Designing a minibinder against a Polaribacter universal stress protein

The target was a universal stress protein from Polaribacter: MNRNKYKVLVLSNLEGRNAKETLKYGIDVCKEIDGALELFCVKKPREVVTTDNPLSAMRRVNKSYIETSEKAKSLIREITKDEFFAVKTTIEFGNVKNEIEHYIASLNPDVIILGERQKRFFRLNTDSLTNFITKKYTNKVFITNKNNVVDVAISLNQIKTKGQSA

The starting binder was an 80-residue minibinder: SNKILSELEIVQIFINIKFYLKMFYPSVKPGPEFYEELEETIKNSGHKLETVKKNVIELLKKYGFSEEILKDVELILAEF

Here is the predicted structure of the unmutated complex.
């Protein structure tokens, strides 16, 4: 089935200026460490559904799924330029923290990749999702502009050395 | 009655039913086994819409979902 040495998870809603950079970083990490890449995208219900009608809500979910799937495919194609590189893309709808926790528990990735959000000149310090993930999954989380690709390989080797020494 | 579903439509059916239950019936928590079985049921249908409809409704009845939910899921499936 999966013959790669590591599981690499990119968390992104594929929105904003950093989406391509984050996905590219994940692909580059996978090439460096022999990783299998999964992209996990969570859409908030309030951003997709504005009605109590189930059928209207489902039509909006379908539209959001298609748009998100096509964005992921487009970004992957731009990065790989027709080179074959498999990216398993999963799109969920729900509470962001809960869906991320569930997916991470199921996947048990070796590496979790986040993009850094650009700060604005006011209301700058509300990145609670990044803080939550970084604190909960210590030593697995890498942020695109704070770590280069080689740092991931070094960190993974350091974890193995500590486990063997202890 | 003989419609063949695309890969996208297979995924959409699963996502629609899962999201419908999570959004409109949050107190109904059938567990991960149900969602795994639901996904398999839809994917192993041979991509035939009529087979998906039959097998999904049977699965919902197996898990004891209410008649209201069964009717809503039938309406969701009718959109495909």
């Amino acid at each position: 089935m999966n013959r790669n040495k590591y599981k690499v998870l990119v968390l992104s809603n594929l929105e904003g200026r950093n989406a391509k950079e984050t996905l590219k970083y994940g692909i580059d990490v996978c090439k460096e460490i022999d990783g299998a890449l999964e992209l996990f995208c969570v859409k908030k219900p309030r951003e997709v559904v504005t009605t109590d009608n189930p059928l209207s809500a489902m039509r909006r979910v379908n539209k959001s799924y298609i748009e998100t799937s096509e964005k992921a495919k487009s970004l992957i194609r731009e990065i790989t330029k027709d080179e074959f590189f498999a990216v398993k893309t999963t799109i969920e709808f729900g509470n962001v923290k809960n869906e991320i926790e569930h997916y991470i528990a199921s996947l048990n990735p070796d590496v979790i990749i986040l993009g850094e959000r650009q700060k604005r000149f006011f209301r700058l310090n509300t990145d609670s999702l990044t803080n939550f993930i970084t604190k909960k999954y210590t030593n697995k989380v890498f942020i695109t502009n704070k770590n280069n690709v080689v740092d991931v390989a070094i960190s993974l080797n350091q974890i193995k050395t500590k486990g063997q020494s202890a | 009655s003989n419609k063949i579903l695309s890969e996208l439509e297979i995924v959409q059916i699963f996502i629609n039913i899962k999201f419908y239950l999570k959004m409109f019936y949050p107190s109904v928590k059938p567990g991960p086994e149900f969602y795994e079985e639901l996904e398999e049921t839809i994917k192993n249908s041979g991509h035939k819409l009529e087979t998906v409809k039959k097998n999904v409704i049977e699965l919902l009845k197996k898990y004891g979902f209410s008649e209201e939910i069964l009717k809503d899921v039938e309406l969701i499936l009718a959109e495909f």

All structures and effects of mutations were inferred from computational predictions, and none was measured.

1. The predicted change in binding for Asn16→Leu + Phe19→Leu was a decrease. In the binder's first helix, leucines replaced a polar amide and an aromatic ring. Neither the starting design nor the variant could be placed reliably on the target, so no contacts explained the result. The starting design remained the template, the best design so far and the basis for the next round.

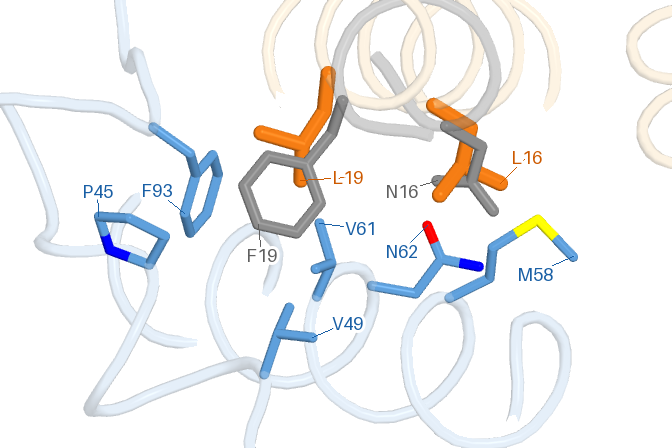
Asn16→Leu + Phe19→Leu, with old side chains in gray, new ones in orange, and target residues Pro45, Val49, Met58, Val61, Asn62 and Phe93 in blue. In every panel, a dashed line is a polar contact in that particular model; only those that persist from model to model count as bonds in the text.

2. The expected effect of Glu36→Asp was that binding became neither stronger nor weaker. The mutation shortened a side chain in the binder's second helix while keeping its negative charge. The binder's position on the target stayed uncertain, and the mutation was not kept.

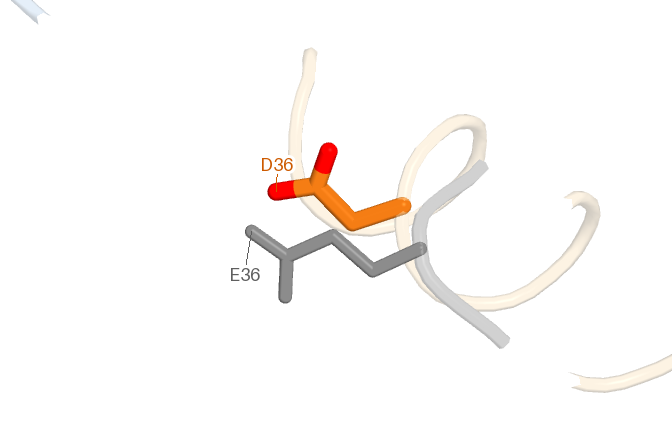
Glu36→Asp, with no target residue near enough to be drawn.

3. Leu75→Val in the binder was predicted to leave binding about as it was. Valine put a smaller, β-branched hydrophobic group in the fourth helix. There was no dependable interface to interpret with either residue, and the template stayed the same.

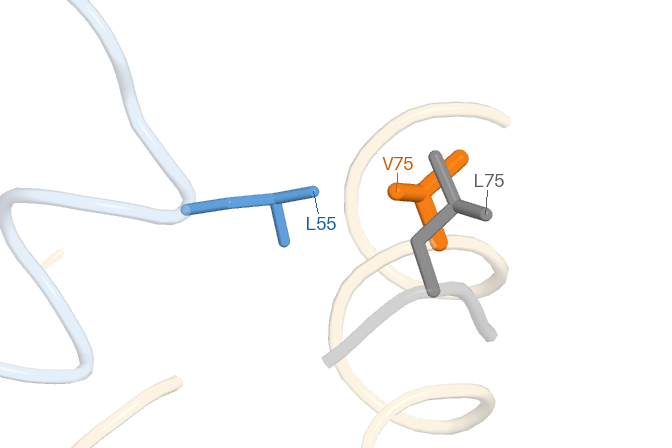
Leu75→Val beside target Leu55.

4. Leu8→Ile + Phe19→Leu + Glu79→Arg gave a worse predicted binder. Two hydrophobic side chains changed shape in the first helix and a charge was reversed in the fourth, still without a settled binding position. This round shared Phe19→Leu with round 1, hinting that leucine suited that site poorly, but the mutation was never tested alone. All three were discarded.

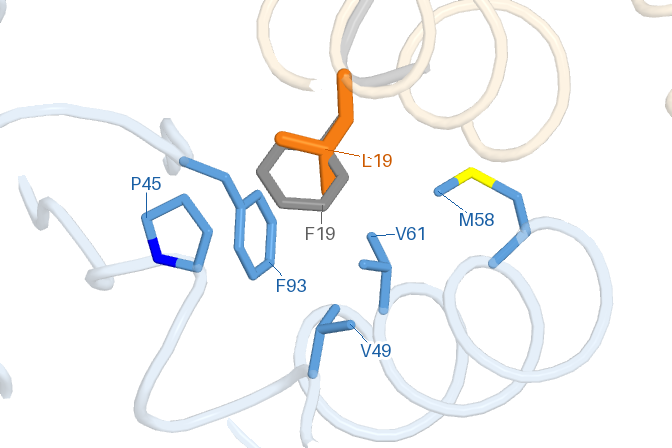
Phe19→Leu with target Pro45, Val49, Met58, Val61 and Phe93.

5. Introducing Asn16→Met + Pro32→Tyr into the binder raised its predicted affinity for the target. A credible complex now emerged. Met16, in the first helix, lay against target Met58 and Asn62, while Tyr32, in the second, hydrogen-bonded to target Glu99 and rested on His102. Flexible, nonpolar methionine plausibly suited the target's own methionine better than an amide did, and removing proline may have steadied the second helix. Neither mutation could be credited alone, and both entered the template.

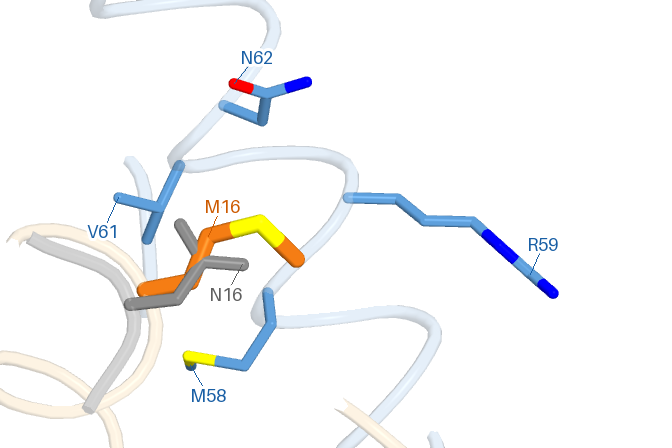
Asn16→Met with target Met58, Arg59, Val61 and Asn62.

6. For Glu7→Asp + Leu8→Glu + Met23→Tyr, the computed change in binding was an increase. All three lay in the first helix, where position 7 made no lasting contact before or after. Leu8 had also lacked a partner, but Glu8 formed a salt bridge with target Lys73. Met23 had only grazed target Val48, Ala57 and Met58, whereas Tyr23 settled against Pro45 and Val49. Binder Gln12 also gained contact with target Tyr65, and binder Phe24 with target Ala57. Meanwhile, binder Lys22 lost its polar links to target Glu92 and the Phe93 backbone, and binder Tyr32 its hydrogen bond to target Glu99. The new charge pair and ring packing probably outweighed those losses, and the three mutations were carried forward together.

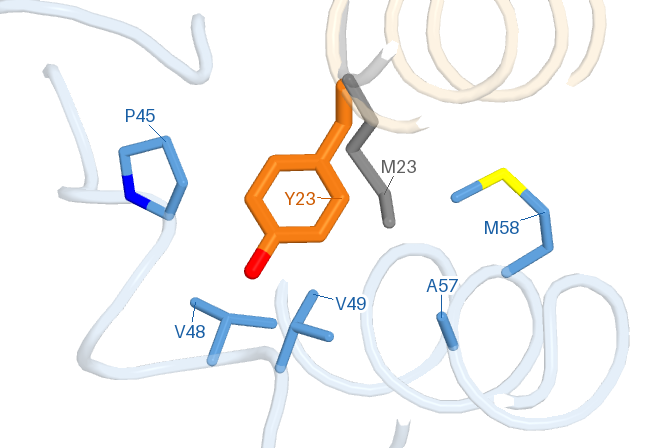
Met23→Tyr with target Pro45, Val48, Val49, Ala57 and Met58.

7. The modelled effect of Val11→Thr + Phe19→Ile + Leu75→Glu was that binding stayed about level. Thr11, similar in shape to valine, kept the contact with target Tyr65. Ile19 retained target Met58, Val61 and Phe93 but exchanged Pro45 and Val49 for Val48, which binder Tyr23 and Phe24 now reached too. Position 75 only brushed target Leu55 in either form. The hydrophobic patch apparently accommodated some repacking, but the template was unchanged.

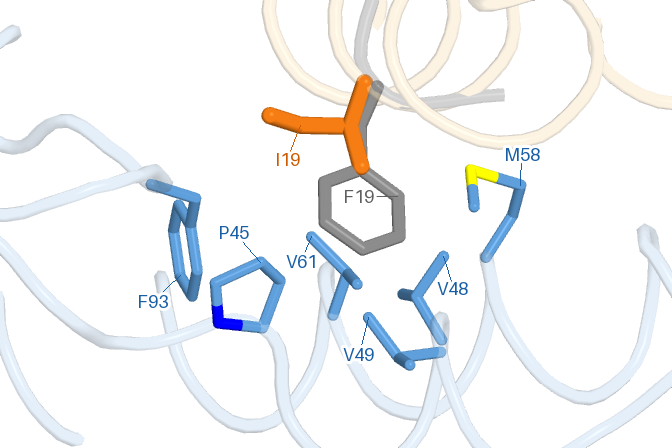
Phe19→Ile with target Pro45, Val48, Val49, Met58, Val61 and Phe93.

8. Phe14→Tyr in the binder left predicted binding much as it was. Although this residue belonged to the first helix, neither ring made steady contact with the target, so the added hydroxyl presumably had nothing there to engage. Phe14 stayed in the template.

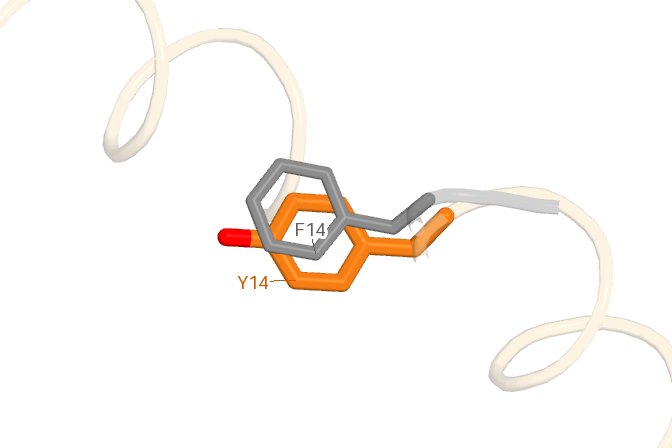
Phe14→Tyr, with no target residue close enough to show.

9. Lys18→Glu brought essentially no change in predicted binding. Lys18, in the first helix, had formed a salt bridge with target Glu92, and glutamate instead put two negative charges close together. Tolerance of this reversal suggested that the bridge contributed little, as often happens when water screens charges. The template kept lysine.

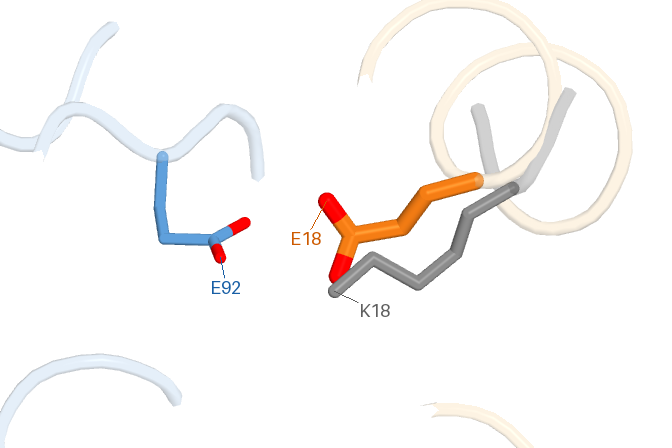
Lys18→Glu beside target Glu92.

10. Introducing Tyr23→Lys + Phe24→Met sharply lowered the binder's predicted affinity. In the template's first helix, Tyr23 had covered target Pro45 and Val49, and Phe24 had met target Asp52, Pro54 and Ala57. The variant could no longer be positioned with confidence. Replacing two broad rings with flexible chains, one of them charged, probably suited this largely nonpolar surface poorly, though their separate costs were unknown. Neither mutation was kept.

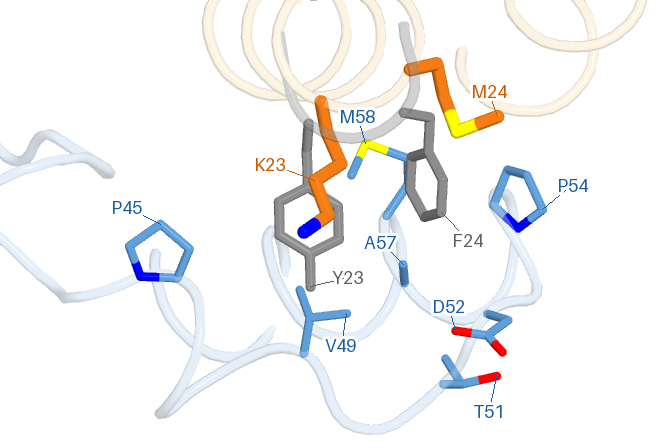
Tyr23→Lys + Phe24→Met, with the variant laid onto the earlier design's pose near target Pro45, Val49, Asp52, Pro54, Ala57 and Met58.

11. The predicted change in binding for Ile15→Val was a large increase. This first-helix residue sat against target Tyr65 and Phe93 both before and after, but its neighbours' contacts changed. Binder Gln12 gained a hydrogen bond to target Asn62, and binder Met16 reached target Val61 and Tyr65. Binder Val11, Tyr20 and Lys22 lost their respective contacts with target Tyr65, Pro54 and Glu99. Trimming one carbon may have let the helix seat more snugly against the target's aromatic rings. Val15 joined the template.

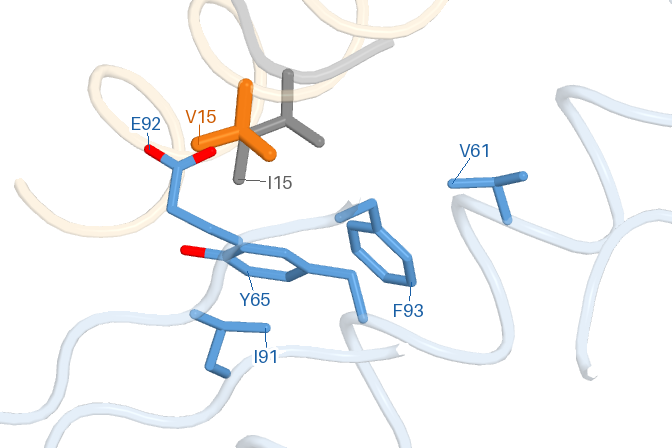
Ile15→Val with target Val61, Tyr65, Ile91, Glu92 and Phe93.

12. The expected effect of Tyr20→Asn was that binding became much weaker. Asn20 still touched target Met58 from the first helix, but a small amide offered far less nonpolar surface than the ring had. Binder Met16 also lost target Val61, Tyr65 and Phe93, suggesting that the helix had shifted. New packing by binder Val11 on target Tyr65, and by binder Gln12 on target Asn62 and Ile66, evidently did not compensate. Tyr20 was retained.

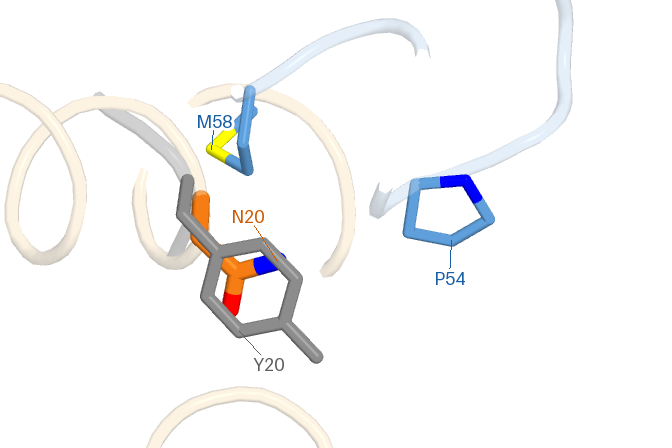
Tyr20→Asn with target Pro54 and Met58.

13. Ser6→Thr + Phe14→Tyr in the binder was computed to leave binding about the same. Neither position 6, in a loop, nor position 14 engaged the target consistently before or after these conservative changes. The result agreed with round 8, and the template stood.

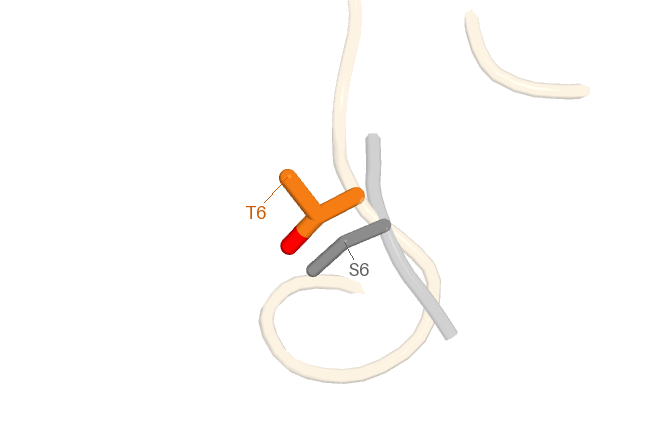
Ser6→Thr, with no target residue within drawing range.

14. Glu36→Asp gave a far worse predicted binder. Neither side chain held a steady contact with the target, so direct contacts did not explain the drop. Elsewhere, binder Met16 lost target Tyr65 and Phe93, and binder Asp72 lost target Leu55, while binder Tyr20 and Lys22 regained target Pro54 and Glu99, respectively. Aspartate favors helices less than glutamate and may have disturbed the binder's second helix. The same mutation had been neutral in round 2, perhaps because there was then no defined interface to disrupt. The template kept Glu36.

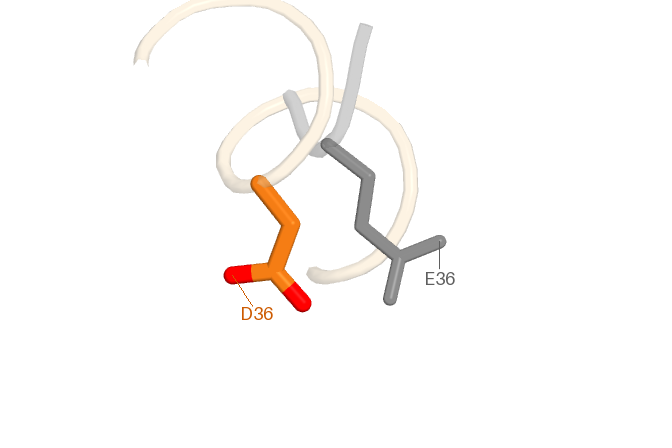
Glu36→Asp, with no target residue close enough to appear.

15. Introducing Gln12→Tyr into the binder greatly lowered its modelled affinity. Gln12 had hydrogen-bonded to target Asn62 and leaned on Tyr65. Tyrosine preserved these interactions, and added packing on Asn62 and a hydrogen bond to its backbone. Farther along the first helix, however, Val15 lost target Tyr65, and Met16 lost target Tyr65 and Phe93. The bulkier residue seemed to gain local contacts at the expense of more valuable hydrophobic packing, and it was not adopted.

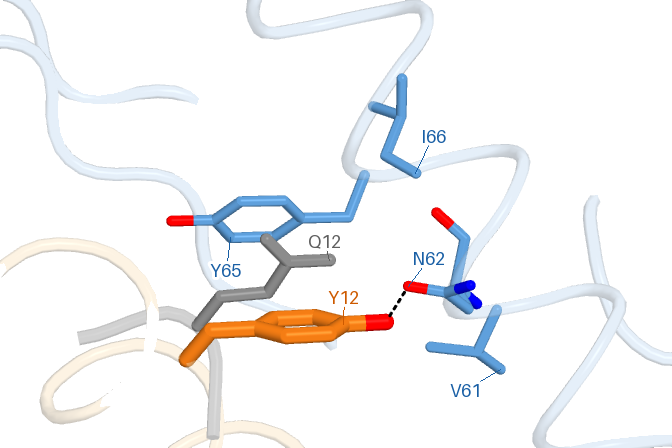
Gln12→Tyr with target Val61, Asn62, Tyr65 and Ile66.

16. For Glu8→Gln + Lys18→Arg, the computed change in binding was a large decrease. Glu8 had made a hydrogen bond to target Ser69 and a salt bridge with Lys73, whereas neutral Gln8 merely skimmed target Ile66, Glu70 and Lys73. Arg18 preserved the bridge to target Glu92. Binder Met16, Asp72 and Glu79 lost their respective contacts with target Phe93, Leu55 and Arg59, although binder Lys22 regained its bridge to target Glu99. Since position 18 had tolerated even a charge reversal, the lost charge at position 8 was the likelier cause, but this round did not isolate it. Both mutations were dropped.

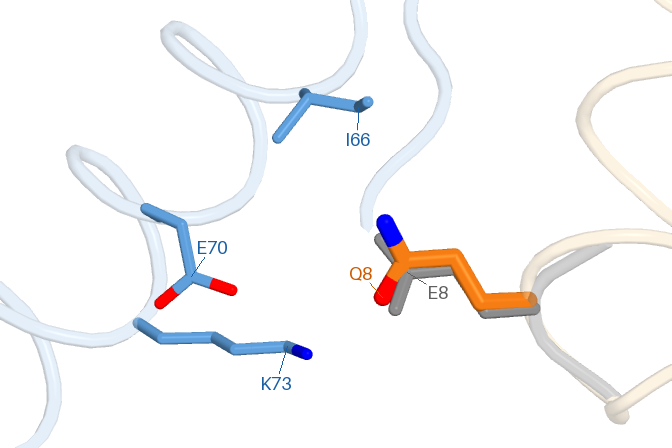
Glu8→Gln, with the old binder laid onto the new pose beside target Ile66, Glu70 and Lys73.

17. The predicted effect of Tyr23→Trp was that binding became neither stronger nor weaker. Tryptophan lay against target Pro45 and Val49 just as tyrosine had. Either aromatic face appeared sufficient for this patch, and the template kept Tyr23.

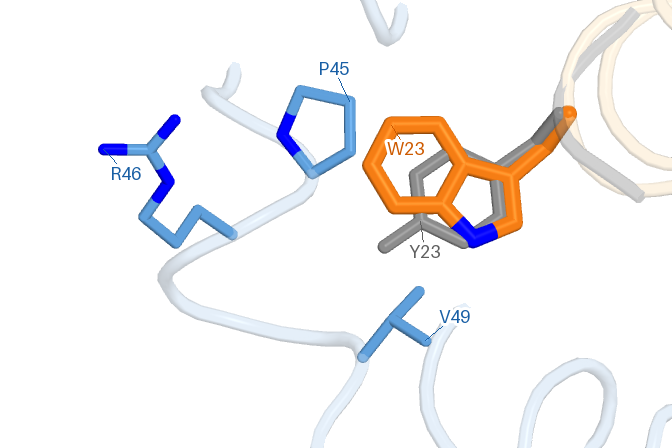
Tyr23→Trp with target Pro45, Arg46 and Val49.

The best design overall came from round 11 and was predicted to bind far better than the start. It carried Glu7→Asp + Leu8→Glu + Ile15→Val + Asn16→Met + Met23→Tyr + Pro32→Tyr.

Its sequence was: SNKILSDEEIVQIFVMIKFYLKYFYPSVKPGYEFYEELEETIKNSGHKLETVKKNVIELLKKYGFSEEILKDVELILAEF

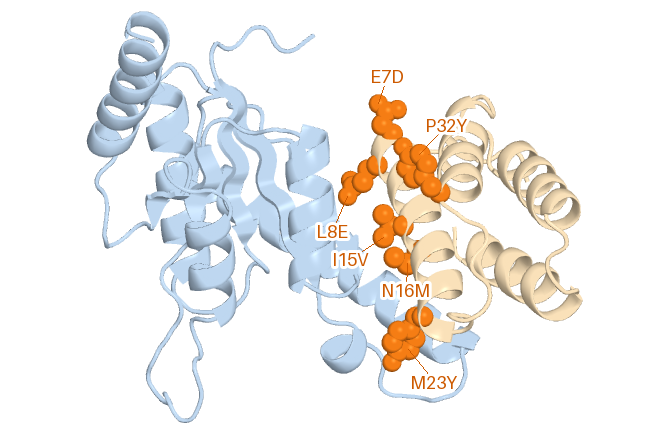
The whole final complex, with the target in pale blue, the binder in pale orange, and side chains that differ from the start as orange spheres.

Against this target, the predictions favored a first helix with a closely fitted hydrophobic face. They preferred valine to the larger isoleucine at binder position 15, against target Tyr65 and Phe93. Beside it, flexible Met16 reached across target Met58, Val61, Asn62, Tyr65 and Phe93. Phenylalanine suited binder position 19, where isoleucine was tolerated in combination and leucine appeared only in poorer variants. Aromatic rings were favored at binder position 20 against target Met58, at 23 against target Pro45 and Val49, and probably at 24 against target Pro54, Ala57 and Met58.

Around that face, the predictions favored negatively charged glutamate at binder position 8 for target Ser69 and Lys73, and glutamine at 12 for target Asn62. The binder's fourth helix added contacts with target Leu55, Met58 and Arg59, while binder positions 14 and 18 seemed to matter little. The predictions argued against a bulky ring at position 12, a small polar residue at 20, removing the rings at 23 and 24 together, and probably neutralizing position 8. Once the interface had formed, they also disfavored aspartate at binder position 36, even though it lay outside the contact surface.